Mutating a minibinder against a DUF3060 domain-containing protein

The target was a DUF3060 domain-containing protein from Actinomycetes, or possibly one domain of it.

Target sequence: MRAHRFFALAALAVIALAGCGSNDKQASPSTSSTTGTSGAQLEVGNTINYGSFGTTTELDCGDGKSLNVGGSNNTLTVTGTCSTVSIGGADNKITFDKIDKRLNIVGLNNTITYKDGDPQVENLGNNNTVNKG

Starting binder sequence: NFEDKSLKEKIRSLRKMIKVLSEHLKTWEKNLKKAKKRGGSEDVVRHIQIVVQLDKDMIREAREFIAAN

The two are predicted to dock like this:
């Protein structure tokens, strides 16, 4: 039997505010409601850091960028060749074209599929699924 | 599967998870600092703060499991 608290942490991502929620009344009226806010995506050096919540989007590693996912409840399609991938959030569903060197999964309830590559896989955390296909 | 592991192996796996997750947390704390320095919007900063908090909470839960067993 798993502890309830361990599962409760997996649900923390549902508390992430939608991008238009609780915004101050900036003069910006339009809530052209994007699914999640892309503002939680940062490139630092050759690494894409994706921290958005509840999004469905495509990312591109190009020719060997690394990807670090910290957000949750995302459905991501990742094109190109990723060198090193680290997944730390919860309830993400991510499909990669190719992972070249390493795949670390340390979050909860993530589902990862990669079509090509023979990376070193570290499947840690709880209820994470990794498939090559 | 984590649930199929012996208790000893569960604890070993959680210690490794804490190490990797602590590195993940450090990266996101650096991202938070960069977002603030670049004048990032309150929404960007808030989303990264939530990422940081989730990493901290997962580390705490893993440590509590180890301490209880």
């Amino acid at each position: 039997m798993r502890a309830h608290r361990f599962f409760a942490l997996a649900a923390l991502a549902v508390i992430a505010l939608a991008g238009c929620g609780s915004n101050d009344k900036q003069a910006s009226p339009s809530t052209s409601s994007t699914t999640g806010t892309s503002g939680a995506q940062l490139e630092v050096g050759n690494t894409i850091n994706y921290g958005s919540f509840g999004t469905t989007t495509e990312l591109d590693c190009g020719d060997g960028k690394s990807l670090n996912v910290g957000g949750s409840n995302n459905t991501l399609t990742v094109t190109g060749t990723c060198s090193t991938v680290s997944i730390g959030g919860a309830d993400n569903k991510i499909t990669f074209d190719k992972i070249d060197k390493r795949l670390n999964i340390v979050g909860l309830n993530n589902t990862i599929t990669y079509k090509d590559g023979d990376p070193q896989v570290e499947n840690l955390g709880n209820n994470n699924t990794v498939n090559k296909g | 599967n984590f649930e199929d592991k012996s208790l000893k192996e569960k604890i070993r796996s959680l210690r490794k998870m804490i190490k990797v997750l602590s590195e993940h947390l450090k990266t996101w704390e650096k991202n938070l600092k960069k977002a603030k320095k670049r004048g990032g919007s309150e929404d960007v900063v808030r989303h990264i703060q939530i990422v940081v908090q989730l990493d901290k909470d997962m580390i705490r839960e893993a440590r509590e499991f180890i301490a209880a067993n």

Every structure and every effect on binding described here was predicted by computation, and none was measured.

1. The first design made two mutations in the binder's second helix, H47F/M58I. H47 had rested against the target's A40 and F53, and M58 against its L108. Predicted affinity following the pair turned out lower than for the starting binder. The variant could not be placed reliably on the target, so there were no new contacts to inspect, and neither mutation could be blamed alone. The starting binder remained the working design.

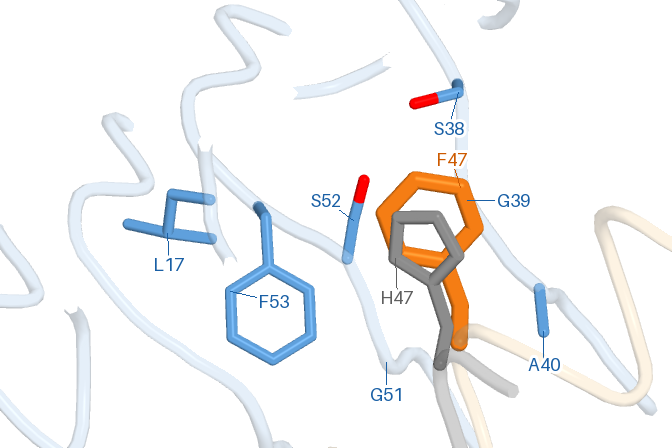
H47F near target residues A40 and F53, with the old side chain in gray, the new one in orange and the target's residues in blue. Here and below, any dashes link polar atoms that lie close in one sampled model; the text goes by what most predictions agree on, which may be fewer bonds.

2. V51Q changed a valine in the second helix that lay against the target's G51, F53 and G70. Following this mutation, the binder was predicted to bind less tightly, and valine stayed. No dependable arrangement of the complex emerged. Two glycines and a phenylalanine offer a shallow, largely nonpolar surface, which probably suited a compact hydrophobic group better than a longer, polar amide.

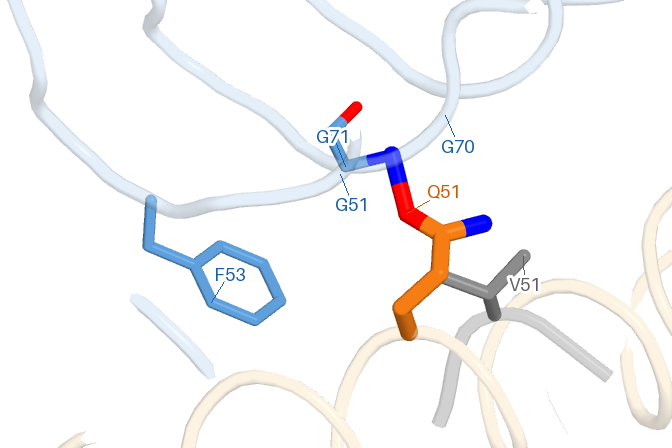
V51Q beside the target's G51, F53, G70 and G71.

3. Next came F2L/L21E. The binder's F2, in a loop, had only grazed the target's G125 and N126, while L21, in the first helix, had leaned on the target's V106. With both mutations present, the binder's hold was expected to loosen, and neither was kept. The binding geometry was uncertain. Putting a carboxylate against a valine could have been costly, but the loss of the aromatic ring at position 2 might also have mattered.

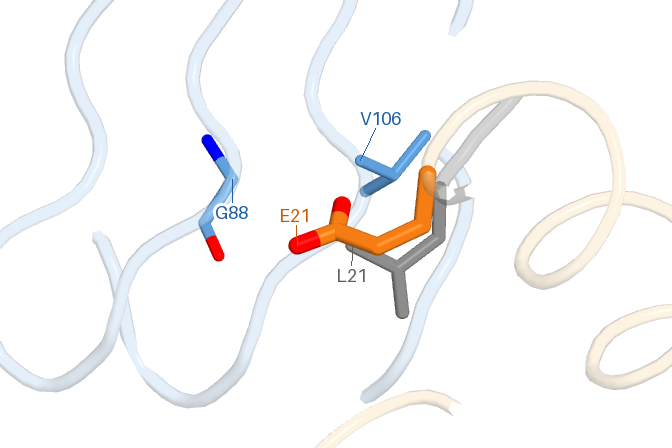
L21E with the target's G88 and V106.

4. L54P put proline into the second helix, replacing a leucine that had touched the target's G89. Computed affinity turned out lower, so leucine was retained. The prediction gave no trustworthy placement for this design. Proline lacks the backbone amide hydrogen that a helix uses for hydrogen bonding, so it may have distorted the helix as well as removing a hydrophobic contact.

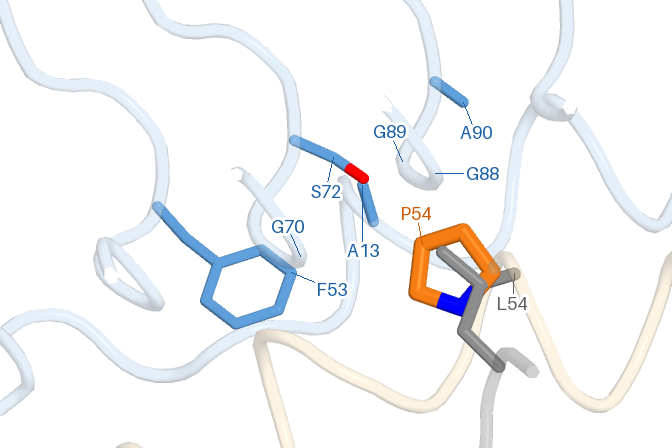
L54P laid onto the earlier design's pose, near the target's F53, G88 and G89.

5. A35E altered an alanine in the first helix that just brushed the target's L42. Following this mutation, the binder was predicted to bind about as tightly as the working design, which kept its alanine. The glutamate made similarly faint contact with L42. Its charge could presumably point toward solvent, adding little and costing little.

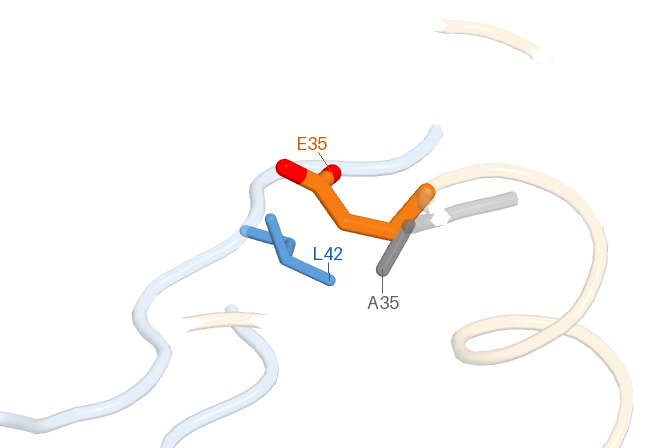
A35E next to the target's L42.

6. N31F replaced an asparagine in the first helix that had nestled against the target's L42 and N49 and formed a hydrogen bond with the latter. With phenylalanine present, the modelled hold on the target loosened, and the mutation was set aside. No reliable contacts could be read. A plausible explanation was that the ring was too bulky for this spot and had no way to replace the hydrogen bond.

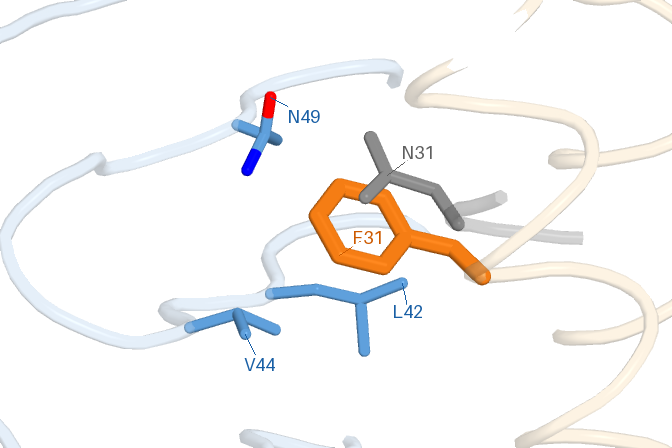
N31F among the target's L42, V44 and N49.

7. N31Y/E42H changed the same asparagine, the partner of the target's L42 and N49, along with a glutamate in the binder's second helix that had no consistent target contact. Predicted affinity came out lower, and the working design stood. The complex was too uncertain to interpret. Position 31 was the likelier cause because it lay in the interface, although this design did not separate the two mutations.

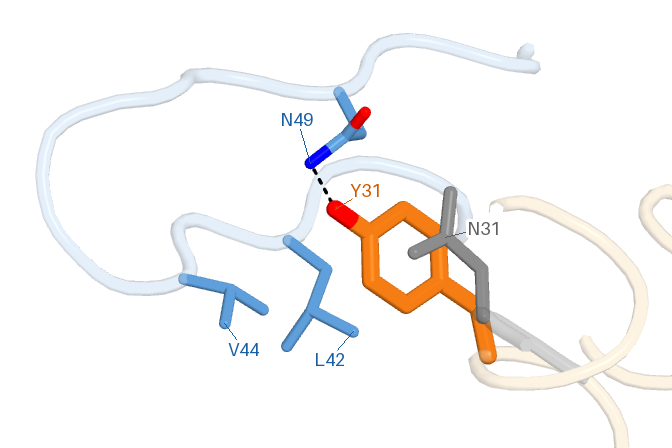
N31Y with the target's L42, V44 and N49.

8. W28H exchanged a tryptophan in the first helix that had spread across the target's N49, Y50, G51 and G70. Following the exchange, the binder was expected to bind less tightly, and tryptophan stayed. The variant found no convincing position on the target. Glycines leave the backbone of a strand exposed for a broad ring to lie on, and the smaller, more polar histidine probably covered that surface less well.

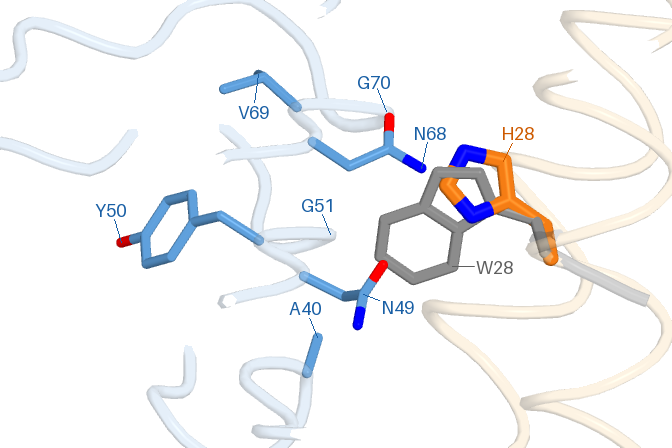
W28H laid onto the earlier design's pose, with the target's N49, Y50, G51 and G70.

9. V20G/D43E made one mutation in each helix. V20 had pressed against the target's V106 and L124, whereas D43 had no regular partner on the target. With the pair present, the binder's predicted hold tightened greatly, and this became the working design. G20 hardly reached the valine's former partners, and the binder's E43 made no steady contact either. Elsewhere, the backbone of binder F2 gained a hydrogen bond to target N127, binder S13 gained one to target N126, and binder M17 traded target V106 for L108. Removing the valine side chain may have let the first helix settle differently against the target's loops, but neither mutation was tested alone.

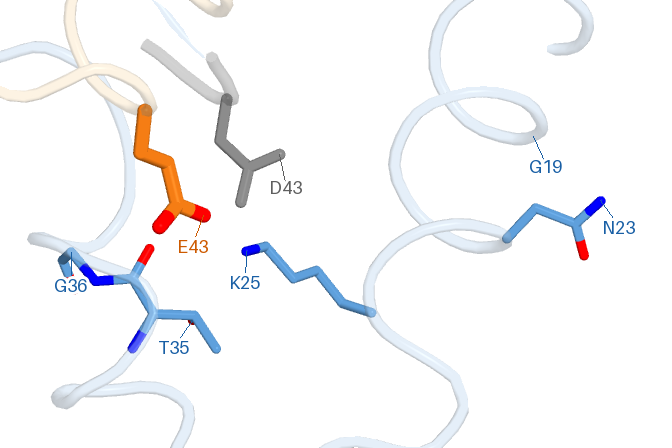
D43E with the target's N23, K25, T35 and G36.

10. V51Q was then made in the new working design, where the valine still met the target's G51, F53 and G70. Computed affinity turned out far lower, and the mutation was dropped. Once again, no credible bound arrangement emerged. Seeing glutamine fare poorly in two backgrounds strengthened the inference that this patch favored a small nonpolar side chain.

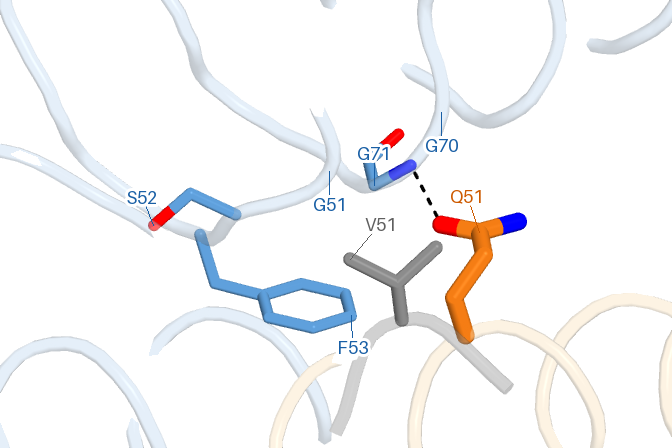
V51Q with the target's G51, S52, F53 and G70.

11. H24Q changed a histidine in the first helix that had hydrogen-bonded to the backbone of the target's V69 and G88 while lying against G88 and V106. Following this mutation, the binder was predicted to bind less tightly, so histidine was kept. The binder sat differently on the target, with Q24 touching target F53 and hydrogen-bonding to S72 and the backbone of G70. Glutamine thus found polar partners, but the rigid histidine ring had probably been better at anchoring the earlier arrangement.

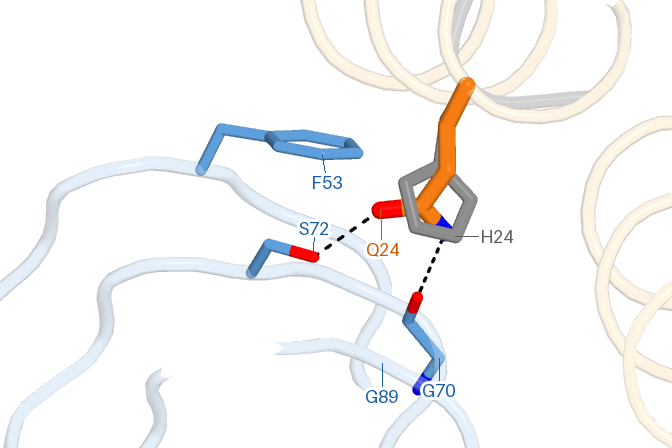
H24Q with the old binder laid onto the new pose, near the target's F53, G70 and S72.

12. I50M replaced an isoleucine in the second helix that touched the target's L17 and F53. With methionine present, the computed hold tightened, and the mutation joined V20G/D43E in the working design. M50 touched the same target residues, so the contacts alone did not explain the gain. Its longer, unbranched and more flexible side chain may have fitted those hydrophobic neighbors more comfortably.

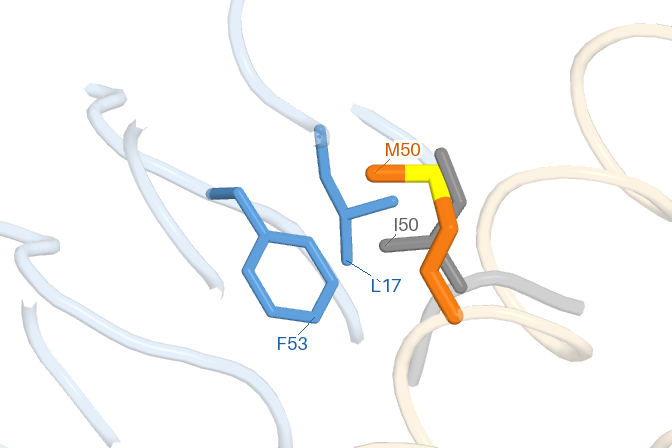
I50M beside the target's L17 and F53.

13. W28N returned to the binder's tryptophan, which by now covered the target's N49, Y50, G51, V69 and G70. Predicted affinity turned out much lower, and the working design was unchanged. The variant could not be positioned with any certainty. As with histidine, a smaller and more polar side chain seemed unable to stand in for the wide, flat indole ring.

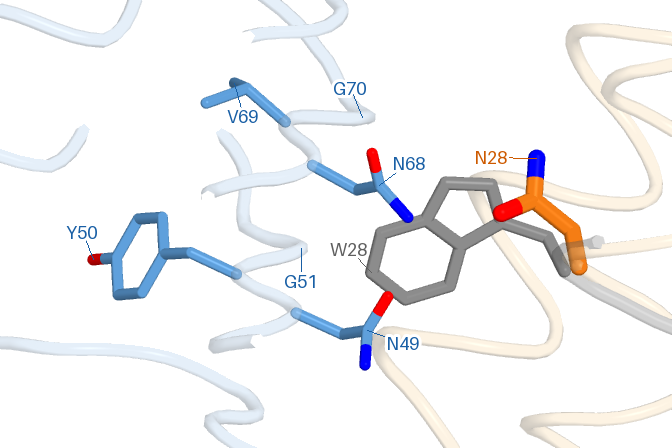
W28N laid onto the earlier design's pose, near the target's N49, Y50, G51, V69 and G70.

14. N31L put leucine in place of the asparagine that contacted the target's L42 and hydrogen-bonded to its N49. Following this mutation, the binder was expected to bind less tightly, and asparagine remained. L31 still touched N49 but lost both the hydrogen bond and the contact with L42. Binder W28 picked up target N68, but binder R38 let go of target L42 and the backbone of target E43, and binder V44 lost target A40. Leucine is fairly close to asparagine in shape, which suggested that the polar amide mattered here.

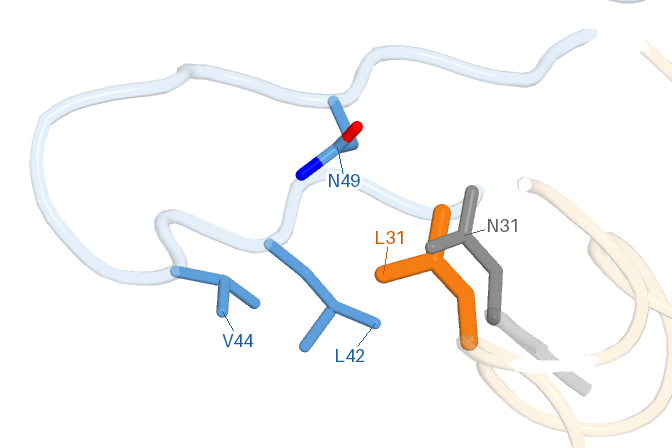
N31L among the target's L42, V44 and N49.

15. H47N altered the histidine in the second helix, which at this stage rested on the target's G39 and A40. With asparagine present, the modelled hold loosened, and the mutation was not carried forward. N47 only skimmed the target's G39, A40, G51, S52 and F53. The shorter side chain apparently could not fill the space that the ring had occupied. A ring alone might not be enough either, given H47F/M58I, though the second mutation clouded that comparison.

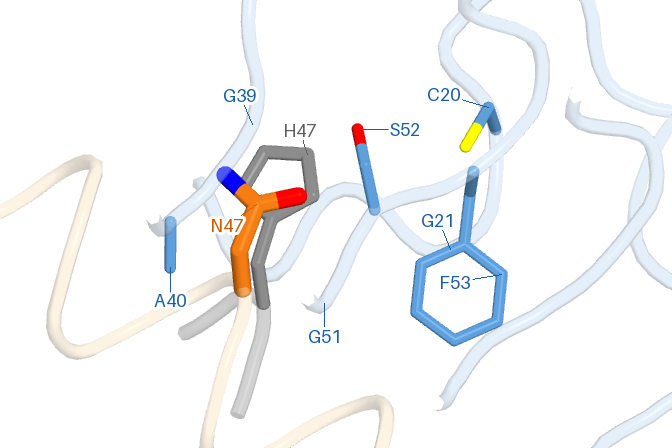
H47N with the target's G39, A40, G51, S52 and F53.

16. K34I replaced a lysine in the first helix that lay against the target's V44. Predicted affinity following this mutation turned out far higher, and it entered the working design. I34 contacted both L42 and V44 of the target. Binder A35 now also pressed on target L42, and binder W28 reached target N68, while binder R38 stopped packing against L42 and binder I48 lost target A40. A branched hydrocarbon probably matched this nonpolar stretch of strand better than a flexible, charged lysine.

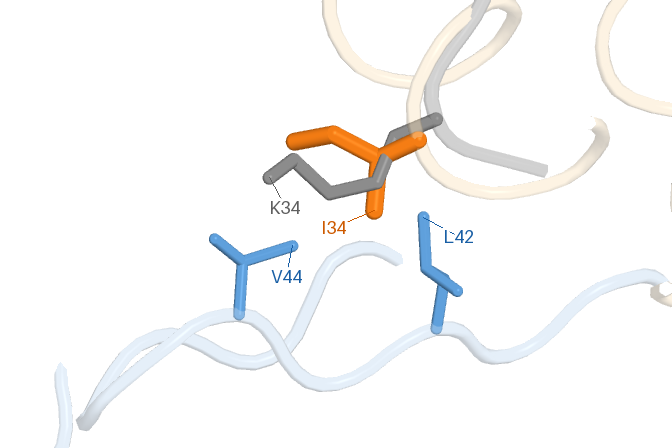
K34I beside the target's L42 and V44.

17. N31Y was made on its own, at an asparagine that still touched the target's L42 and N49 and hydrogen-bonded to N49. Following this mutation, the binder was predicted to bind far less tightly, and asparagine was retained. Y31 kept a hydrogen bond to N49 but touched target V44 instead of L42. Binder A35 also lost target L42, and binder M50 lost target L17. A hydrogen bond was evidently not sufficient, and the large ring may have nudged the binder away from its other contacts.

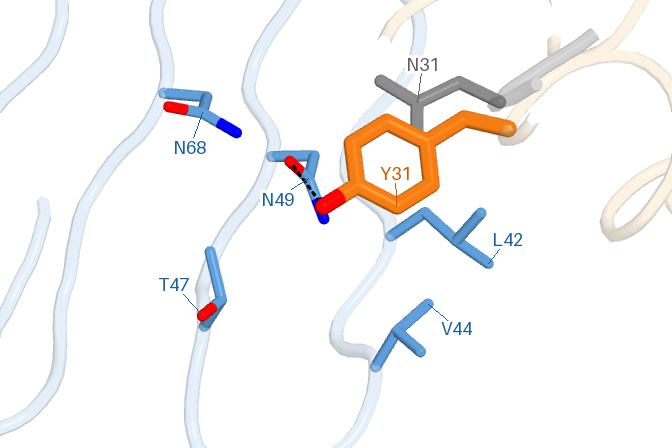
N31Y with the target's L42, V44, T47, N49 and N68.

The best design overall carried V20G/K34I/D43E/I50M. It was predicted to bind far more tightly than the starting binder, and its interface was modelled with confidence.

Final binder sequence: NFEDKSLKEKIRSLRKMIKGLSEHLKTWEKNLKIAKKRGGSEEVVRHIQMVVQLDKDMIREAREFIAAN

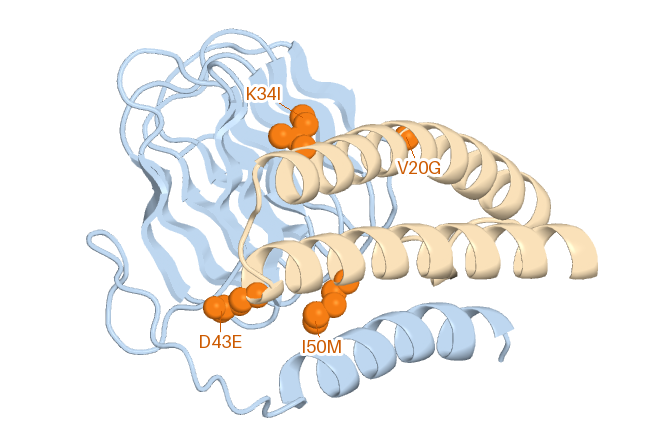
The whole final complex, with the target in pale blue, the binder in pale orange and the side chains that differ from the start as orange spheres.

What, then, did this target want from a binder? The predictions favored close hydrophobic packing over its glycine-rich surface, together with well-placed polar groups. On the binder's first helix, that meant a broad tryptophan at 28 over the target's G51 and G70, a histidine at 24 bonding to the target's backbone, and a compact, polar asparagine at 31 meeting both L42 and N49 of the target. At binder position 34, isoleucine was preferred to lysine beside the target's L42 and V44.

On the second helix, the predictions favored a small nonpolar valine at 51 and a flexible methionine at 50, both against the target's F53, along with histidine at 47 by the target's A40 and leucine at 54. Glycine at binder position 20 and glutamate at 43 were supported only as a pair, while position 35 tolerated a charge in the starting binder.

The predictions argued against smaller polar residues at binder position 28, aromatic or purely hydrophobic ones at 31, glutamine at 24 or 51, asparagine at 47 and proline at 54. A charge at 21, facing the target's V106, also looked worth avoiding, although that evidence came only from a double mutation.